Scientist: The target is a bacterial 2-dehydro-3-deoxy-phosphogluconate aldolase: MTISPKAASLRAREICALAPIVPVLVVDDVTTARPLAEALIAGGLPSLEVTLRTPAAIEVIRVMSGVPDGHVGAGTLITPEDVRAAKEAGATFGASPGATDELLAACEAEDFPLLPGGRD

The starting binder is a nanobody, numbered sequentially along its chain: EVQLVESGGGQVETGGSLRLSCQASGSLSSFILVAWFRQRPGKEREFVATIIIARGFTTYGSSVKGRFTISRDNAKSTVYLQMNSLKPEDTAVYYCYANEDYSGSWGQGTQVTVSS

Backbone model:
């Protein structure tokens, strides 16, 4: 199937439609990652955004990506390395407080969707 | 910033009960979830229970299921952990964790000691 710009936009809406609320998680202890993801997914919030604000964040993404029926993304993407690290850890979407041209190019290169709506 | 204050810890005999409270500085409706974790001596922090605030959905760690109950009182901005049939292995520092959008907060912890 060929992905058009309209089809890519519909895929982003599909991610948002899985859960009208995408919880944004700040997790500093990787041992809490799995039970938090399991609780949120079972509770009807299957799309999870893990911010890159803690040293544990990439490993948290990796752990949460292993939980079935969930969709894990990375928040607070700043650099192209953030995109590569998040994708390698298993994140399937991202968010950024302010995307630079460099970050946008990295997301395009990695086929890594960037969700709309930064926090203020 | 939301602050969480745990209370209700203490010493109790095996088989006894305690109720822990986690009072939030703001409305519970701002949280996605509230959870209890514990850290037993020499162990990593361990999941105990969680409640998804909007839906009231609860889950429990396997070692406490059937003995512990998480609940909330929205009017008091408080989440409770009712702990029944306590065992020495429940001895730990119990921590309240709350996640709201763009923020995650831990309480200071409250000690629970279950004597033989």
């Amino acid at each position: 199937m060929t992905i058009s710009p309209k089809a890519a936009s519909l895929r982003a809406r599909e991610i948002c439609a899985l859960a009208p609320i995408v919880p944004v998680l700040v997790v500093d202890d990787v041992t809490t990652a799995r039970p938090l993801a399991e609780a949120l997914i079972a509770g009807g919030l299957p799309s999870l955004e893990v911010t890159l604000r803690t040293p544990a964040a990439i490993e948290v993404i990796r752990v949460m990506s292993g939980v079935p029926d969930g969709h894990v993304g990375a928040g607070t993407l700043i650099t192209p390395e953030d995109v590569r690290a998040a994708k390698e850890a298993g994140a399937t979407f991202g968010a950024s407080p302010g995307a630079t041209d460099e970050l946008l190019a990295a997301c395009e290169a990695e086929d890594f969707p960037l969700l709309p709506g930064g926090r203020d | 910033e939301v602050q969480l204050v745990e209370s209700g810890g203490g010493q109790v005999e095996t088989g006894g009960s305690l109720r822990l409270s986690c009072q939030a500085s703001g409305s519970l409706s701002s949280f996605i979830l509230v959870a209890w974790f514990r850290q037993r001596p020499g162990k990593e922090r361990e999941f105990v229970a969680t409640i998804i605030i909007a839906r009231g959905f609860t889950t429990y760690g396997s070692s406490v299921k059937g003995r512990f109950t998480i609940s909330r009182d929205n009017a008091k901005s408080t989440v409770y952990l009712q702990m029944n049939s306590l065992k020495p292995e429940d001895t730990a520092v119990y921590y309240c964790y709350a996640n709201e959008d763009y923020s995650g907060s831990w309480g200071q912890g409250t000690q629970v000691t279950v004597s033989s």

Every structure and outcome here is computed rather than measured.

True or false: Ile32Phe + Leu33Arg would favor binding to the target.

Colleague: False; predicted binding is far worse. In CDR1, Ile32 rests against target Pro23, and Leu33 against target Leu36 and Leu40. The variant has no reliable pose. A charge among those leucines is plausibly costly, though the larger ring may contribute.

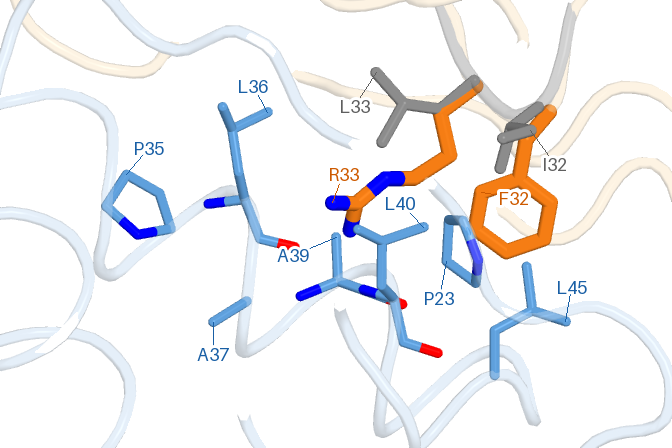
Leu33Arg and Ile32Phe overlaid on the earlier pose near target Pro23, Leu36 and Leu40, with old side chains gray, new ones orange and target residues blue. Dashes in these pictures mark polar contacts in a single prediction; only those that persist from model to model count as bonds in the text.

Scientist: Briefly: Ile52Phe + Ser103Asp + Gly104Leu and binding?

Colleague: They impair predicted binding severely. Ile52 in CDR2 lies against target Leu40 and Gly43, while CDR3 positions 103 and 104 skim target Val26. No convincing complex emerges, perhaps because all three side chains grow.

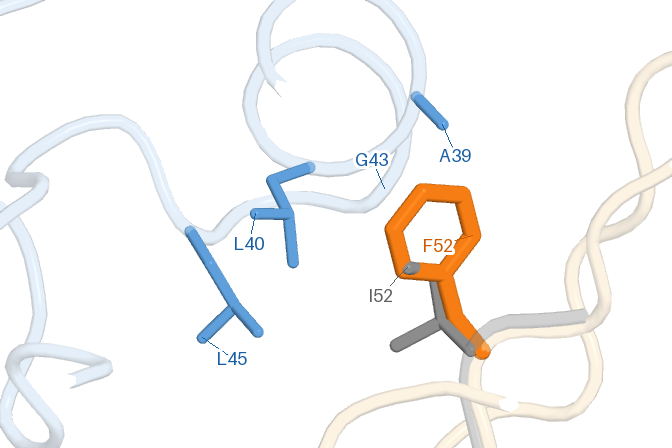
Ile52Phe overlaid on the earlier pose near target Leu40 and Gly43.

Scientist: Assess whether Asn99Arg + Tyr102Phe + Ser103Val damages binding.

Colleague: It does; modelled binding suffers badly. These CDR3 residues face the target's Val24–Val26 loop, where Tyr102 makes a backbone-to-backbone hydrogen bond with Val24. Phenylalanine could keep that bond, so I suspect the other substitutions, but the pose is too uncertain to tell.

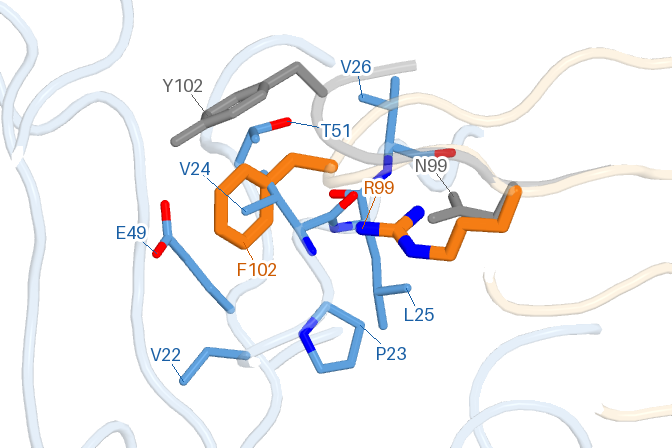
Tyr102Phe and Asn99Arg overlaid on the earlier pose near target Val24, Leu25 and Val26.

Scientist: If you tried Ile32Val + Thr50Tyr + Ser103Val, what would you anticipate?

Colleague: A steep predicted decline, without a dependable pose. Thr50 in CDR2 meets Ala39 on a target helix, where tyrosine may not fit. Valine also shortens position 32's reach toward target Pro23 and adds branching at 103.

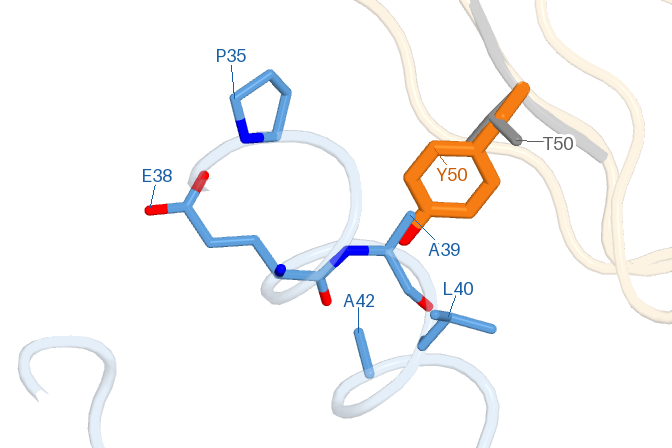
Thr50Tyr overlaid on the earlier pose near target Ala39.

Scientist: Suppose someone swapped in Leu33Ile + Thr59Asn. An upgrade?

Colleague: No, a large predicted downgrade, with no settled placement. Thr59 in CDR2 only grazes target Ala39. Isoleucine stays hydrophobic but branches nearer the backbone, so shape may matter against target Leu36 and Leu40.

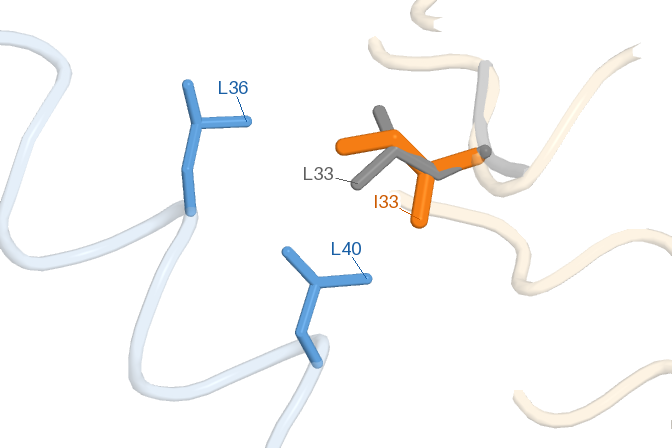
Leu33Ile overlaid on the earlier pose near target Leu36 and Leu40.

Scientist: Asn99Gln + Ser103Gly + Gly104Pro: keep or toss?

Colleague: Keep; predicted binding improves, making this the running best. Asn99 only brushed the target loop, whereas the longer Gln99 contacts Leu25 and hydrogen-bonds to Val26's backbone. Pro104 settles against target Val26 and Asp28, while Gly103 contributes little contact. Those gains apparently outweigh losing the hydrogen bonds from Asp101 and Tyr102 to target Val24.

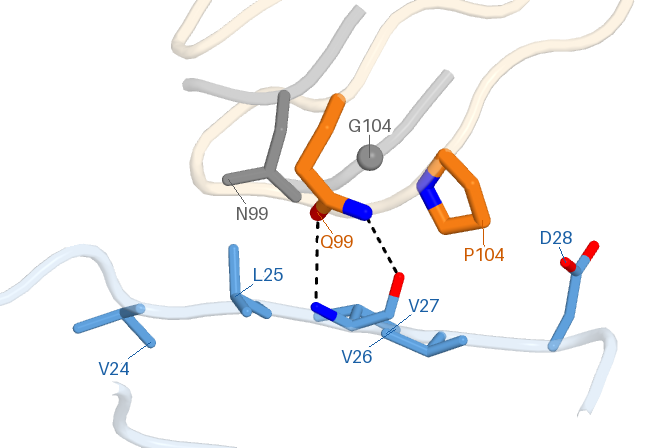
Asn99Gln and Gly104Pro beside target Leu25, Val26 and Asp28.

Scientist: True or false: relative to the running best, Ile52Gln + Phe57Ser + Gln99Ile would favor binding.

Colleague: False; computed binding drops sharply, and no trustworthy pose remains. Ile52 and Phe57 in CDR2 cover target Leu40, Ala42 and Gly43, which polar replacements probably suit less well. Isoleucine at 99 also cannot make glutamine's side-chain hydrogen bonds.

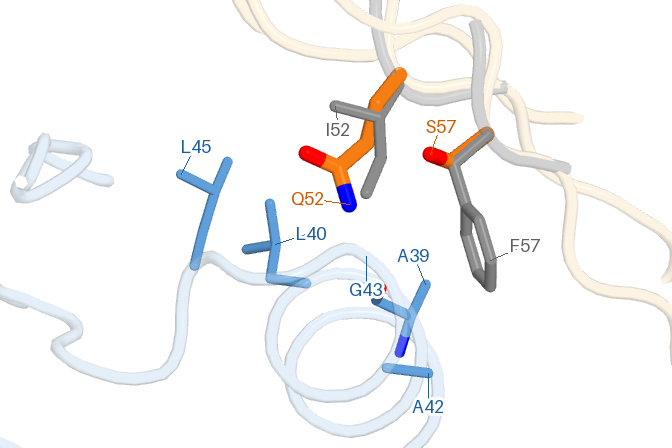
Ile52Gln and Phe57Ser overlaid on the earlier pose near target Leu40, Ala42 and Gly43.

Scientist: Briefly: Leu33Phe + Ile52Asp and binding?

Colleague: Heavily impaired, in the prediction, with no credible complex. Both original residues touch target Leu40. A ring might crowd that spot, and aspartate would bring a charge to a nonpolar surface.

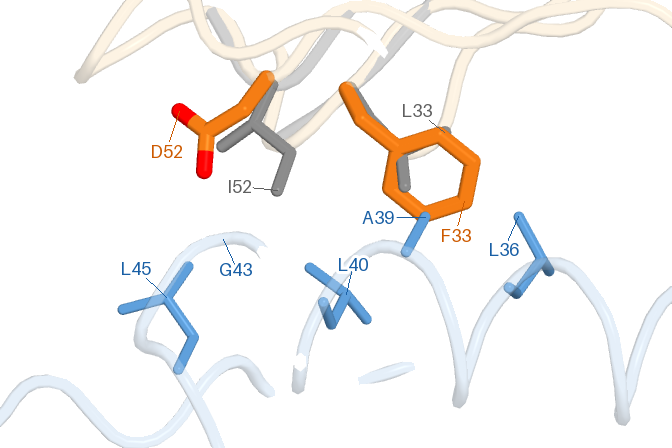
Leu33Phe and Ile52Asp overlaid on the earlier pose near target Leu36, Leu40 and Gly43.

Scientist: Assess whether Phe31Leu + Phe57His + Tyr102Gly damages binding.

Colleague: It does; predicted binding suffers. Position 31 in CDR1 makes no lasting contact either way, and His57 still covers target Ala42 and Gly43. Gly102 gives up a faint touch on target Arg53. Ile52 loses target Gly43 while Thr50 gains target Ala39. These small changes don't clearly explain the decline.

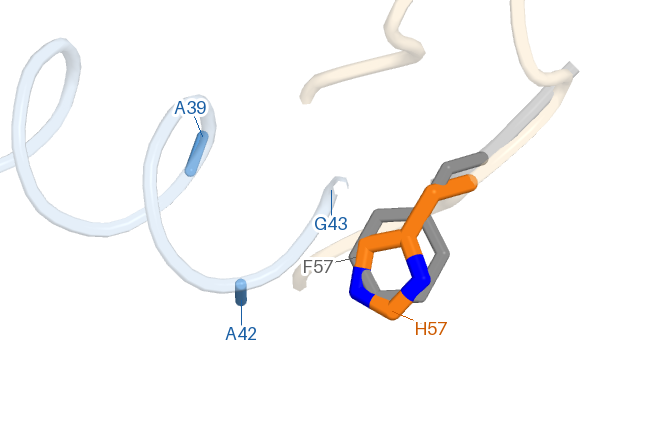
Phe57His beside target Ala42 and Gly43.

Scientist: What would you anticipate from Tyr97Glu + Gly103Val?

Colleague: A large predicted decline, with the pose unresolved. Tyr97 in CDR3 leans on target Leu36, and glutamate replaces that ring with a charge. Valine may also restrict the loop beside target Val26.

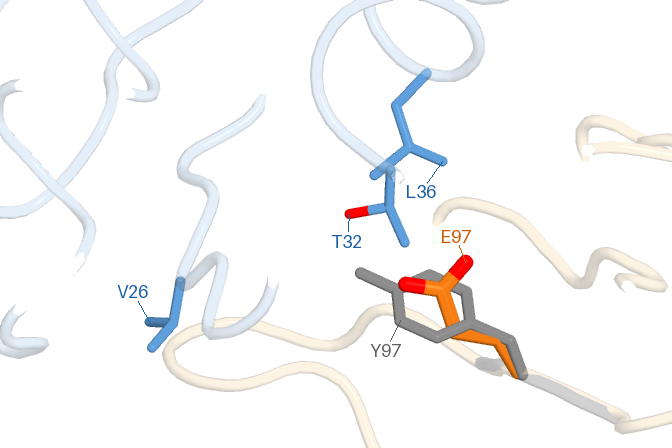
Tyr97Glu overlaid on the earlier pose near target Leu36.

Scientist: Would Ile52Lys + Phe57Asp + Gly103Lys be an upgrade?

Colleague: No, a major downgrade in the model, with no reliable placement. All three add charge near nonpolar target residues: Leu40, Ala42 and Gly43 for the CDR2 pair, and Val26 for position 103. Shedding water there is probably expensive.

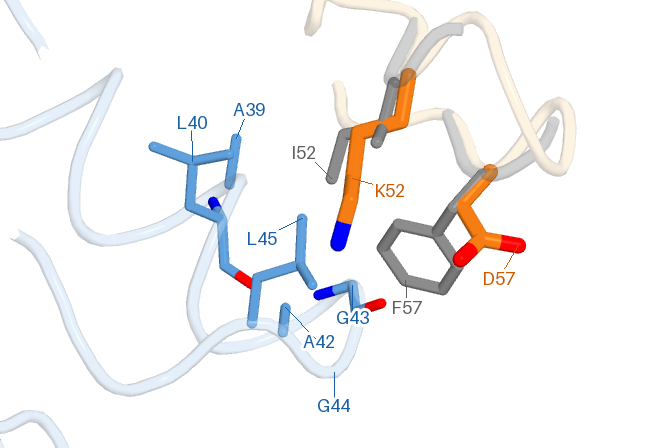
Ile52Lys and Phe57Asp overlaid on the earlier pose near target Leu40, Ala42 and Gly43.

Scientist: Ile32Phe + Tyr97Phe + Asp101Tyr: keep or toss?

Colleague: Toss; predicted binding worsens greatly. Phe32 and Phe97 retain the contacts with target Pro23 and Leu36. In CDR3, however, Asp101's salt bridge to target Arg119 disappears, and Tyr101 merely grazes target Val24. Losing that polar partner is the likeliest cost.

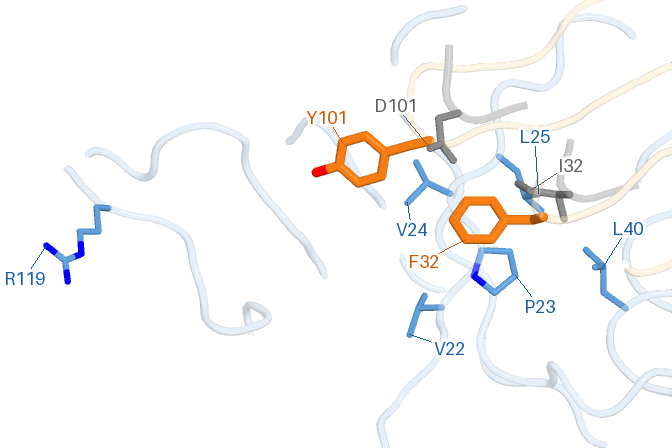
Ile32Phe and Asp101Tyr beside target Pro23, Val24 and Arg119.

Scientist: True or false: Tyr102Pro + Pro104Gly would favor binding.

Colleague: True, as predicted, and this becomes the running best. Pro102 meets target Val24, where tyrosine only brushed target Arg53, while Gly104 surrenders target Val26 and Asp28. The binder shifts: framework Phe37 and Phe47 gain target Ala39, and Phe47 also reaches Ala42. Ile32, Leu33 and Phe37 lose target Pro23, Leu36 and Thr32, respectively. Moving the rigid proline may reshape CDR3 and allow a better overall fit.

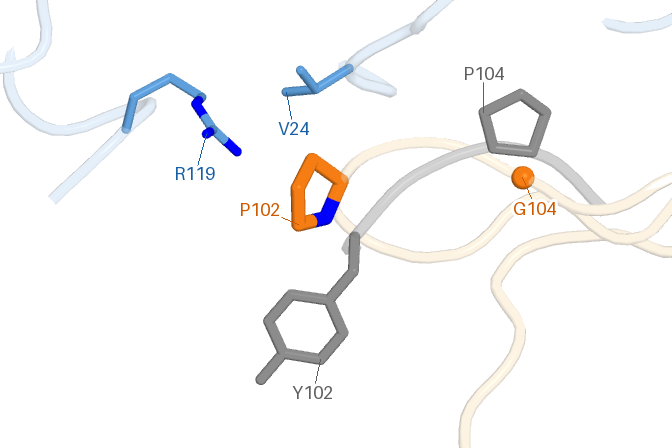
Tyr102Pro and Pro104Gly near target Val24 and Arg119, with the old binder overlaid on the new pose.

Scientist: Briefly: Ile52Met + Asp101Arg + Pro102Trp and binding?

Colleague: They improve predicted binding and join the running best. In the shifted pose, Asp101 only skimmed target Val24. Arg101 hydrogen-bonds to target Val22's backbone and pairs its own backbone with Val24's. Met52 and Trp102 maintain contact with target Leu45 and Val24, respectively, while Ile32 and Leu33 also reach Leu45. The new bonds probably help, though no substitution is isolated.

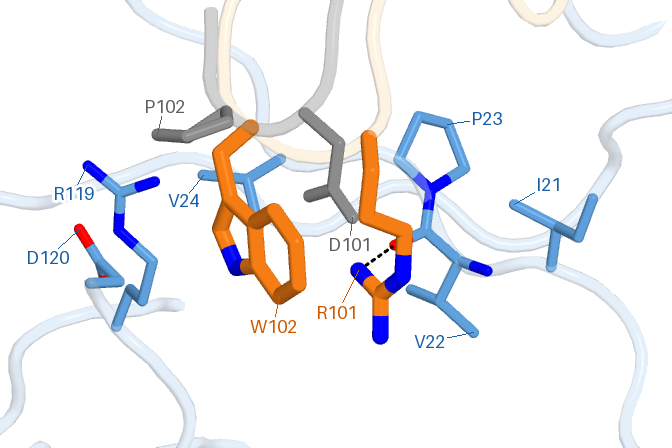
Pro102Trp and Asp101Arg beside target Val22 and Val24.

Scientist: Assess whether Met52Leu + Thr59Met + Arg101His damages binding.

Colleague: It does; computed binding suffers severely. The pose shifts, with Leu52 trading target Leu45 for Ala39, Leu40 and Gly43. Met59 lacks threonine's hydrogen bond to target Ala42's backbone. His101 bonds to target Val24 and Val26 instead of Val22 and Val24, and Ile32 loses target Ile21 and Leu45. The new contacts apparently don't compensate.

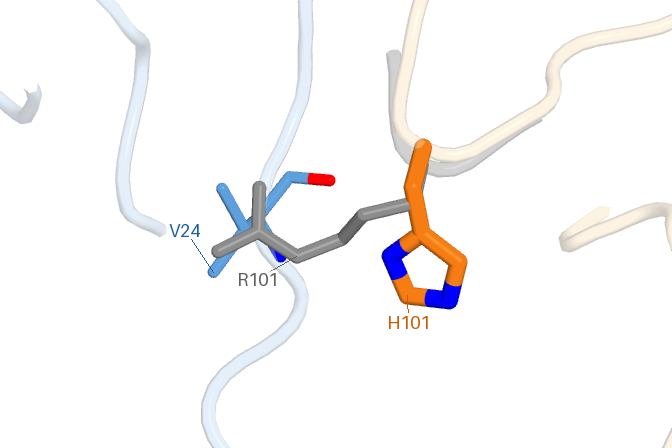
Arg101His near target Val24, with the old binder overlaid on the new pose.

Scientist: What would you anticipate from Ile32Val + Glu100Asp + Arg101Ser?

Colleague: A sharp predicted decline. Val32 still touches target Ile21 and Leu45, while Asp100 in CDR3 loses only a glancing contact with target Pro23. Ser101 forfeits both of arginine's hydrogen bonds, and Trp102 comes off target Val24. That suggests Arg101 helps hold this loop in place.

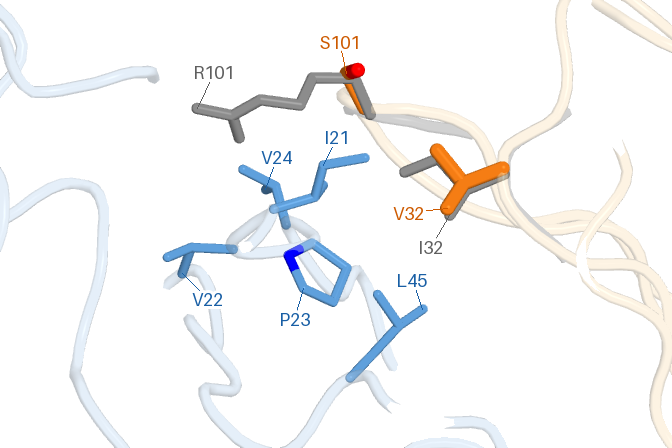
Ile32Val and Arg101Ser beside target Ile21, Val22, Val24 and Leu45.

Scientist: Would Gln99Asn + Arg101Phe + Gly103Ile be an upgrade?

Colleague: No, a large predicted downgrade, without a convincing pose. In the running best, all three positions hydrogen-bond to target Val24's backbone, and Gln99 also contacts target Pro23 and Leu40. Shortening 99, removing arginine's polar tip and crowding 103 could each disrupt that network.

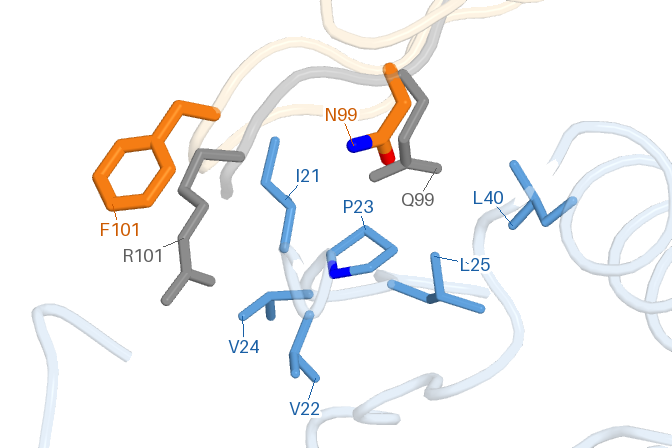
Gln99Asn and Arg101Phe overlaid on the earlier pose near target Val22, Pro23, Val24 and Leu40.

Scientist: Which design comes out best overall?

Colleague: The one from round fourteen, carrying Ile52Met + Asn99Gln + Asp101Arg + Tyr102Trp + Ser103Gly relative to the start. Its predicted binding is far better, and its modelled interface is confident.

Its sequence is: EVQLVESGGGQVETGGSLRLSCQASGSLSSFILVAWFRQRPGKEREFVATIMIARGFTTYGSSVKGRFTISRDNAKSTVYLQMNSLKPEDTAVYYCYAQERWGGSWGQGTQVTVSS

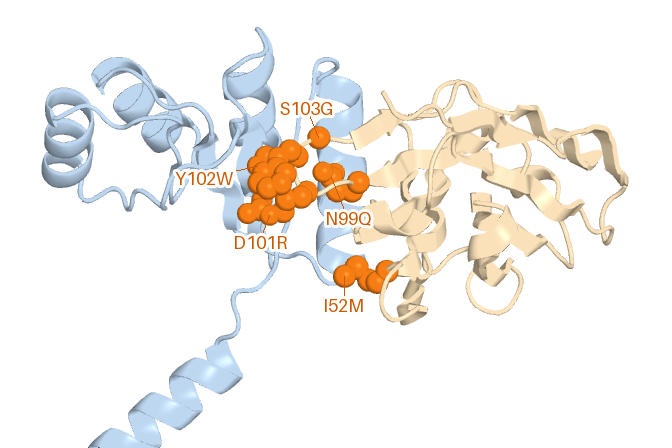
The whole final complex, with the target pale blue, the binder pale orange and side chains that differ from the start as orange spheres.

Scientist: So what does this target want from a binder?

Colleague: The predictions favor nonpolar cover for its helical face and neighboring Leu45. Binder Ile32, Leu33 and Met52 gather around Leu45, while aromatic Phe37, Phe47, Tyr97 and Trp106 line the stretch from target Thr32 to Ala42. Small Thr50 sits against target Ala39, and Thr59 hydrogen-bonds to target Ala42's backbone.

They also favor hydrogen bonds to the target's Val22–Val24 backbone, supplied by long, polar Gln99 and Arg101 and by the backbone of Gly103, with Trp102 covering Val24.

They disfavor charge at binder positions 33, 52, 57 and 97, bulk at 50 or 103, and replacing Arg101 or Leu33. Since substitutions always come in groups, each of those preferences is an inference.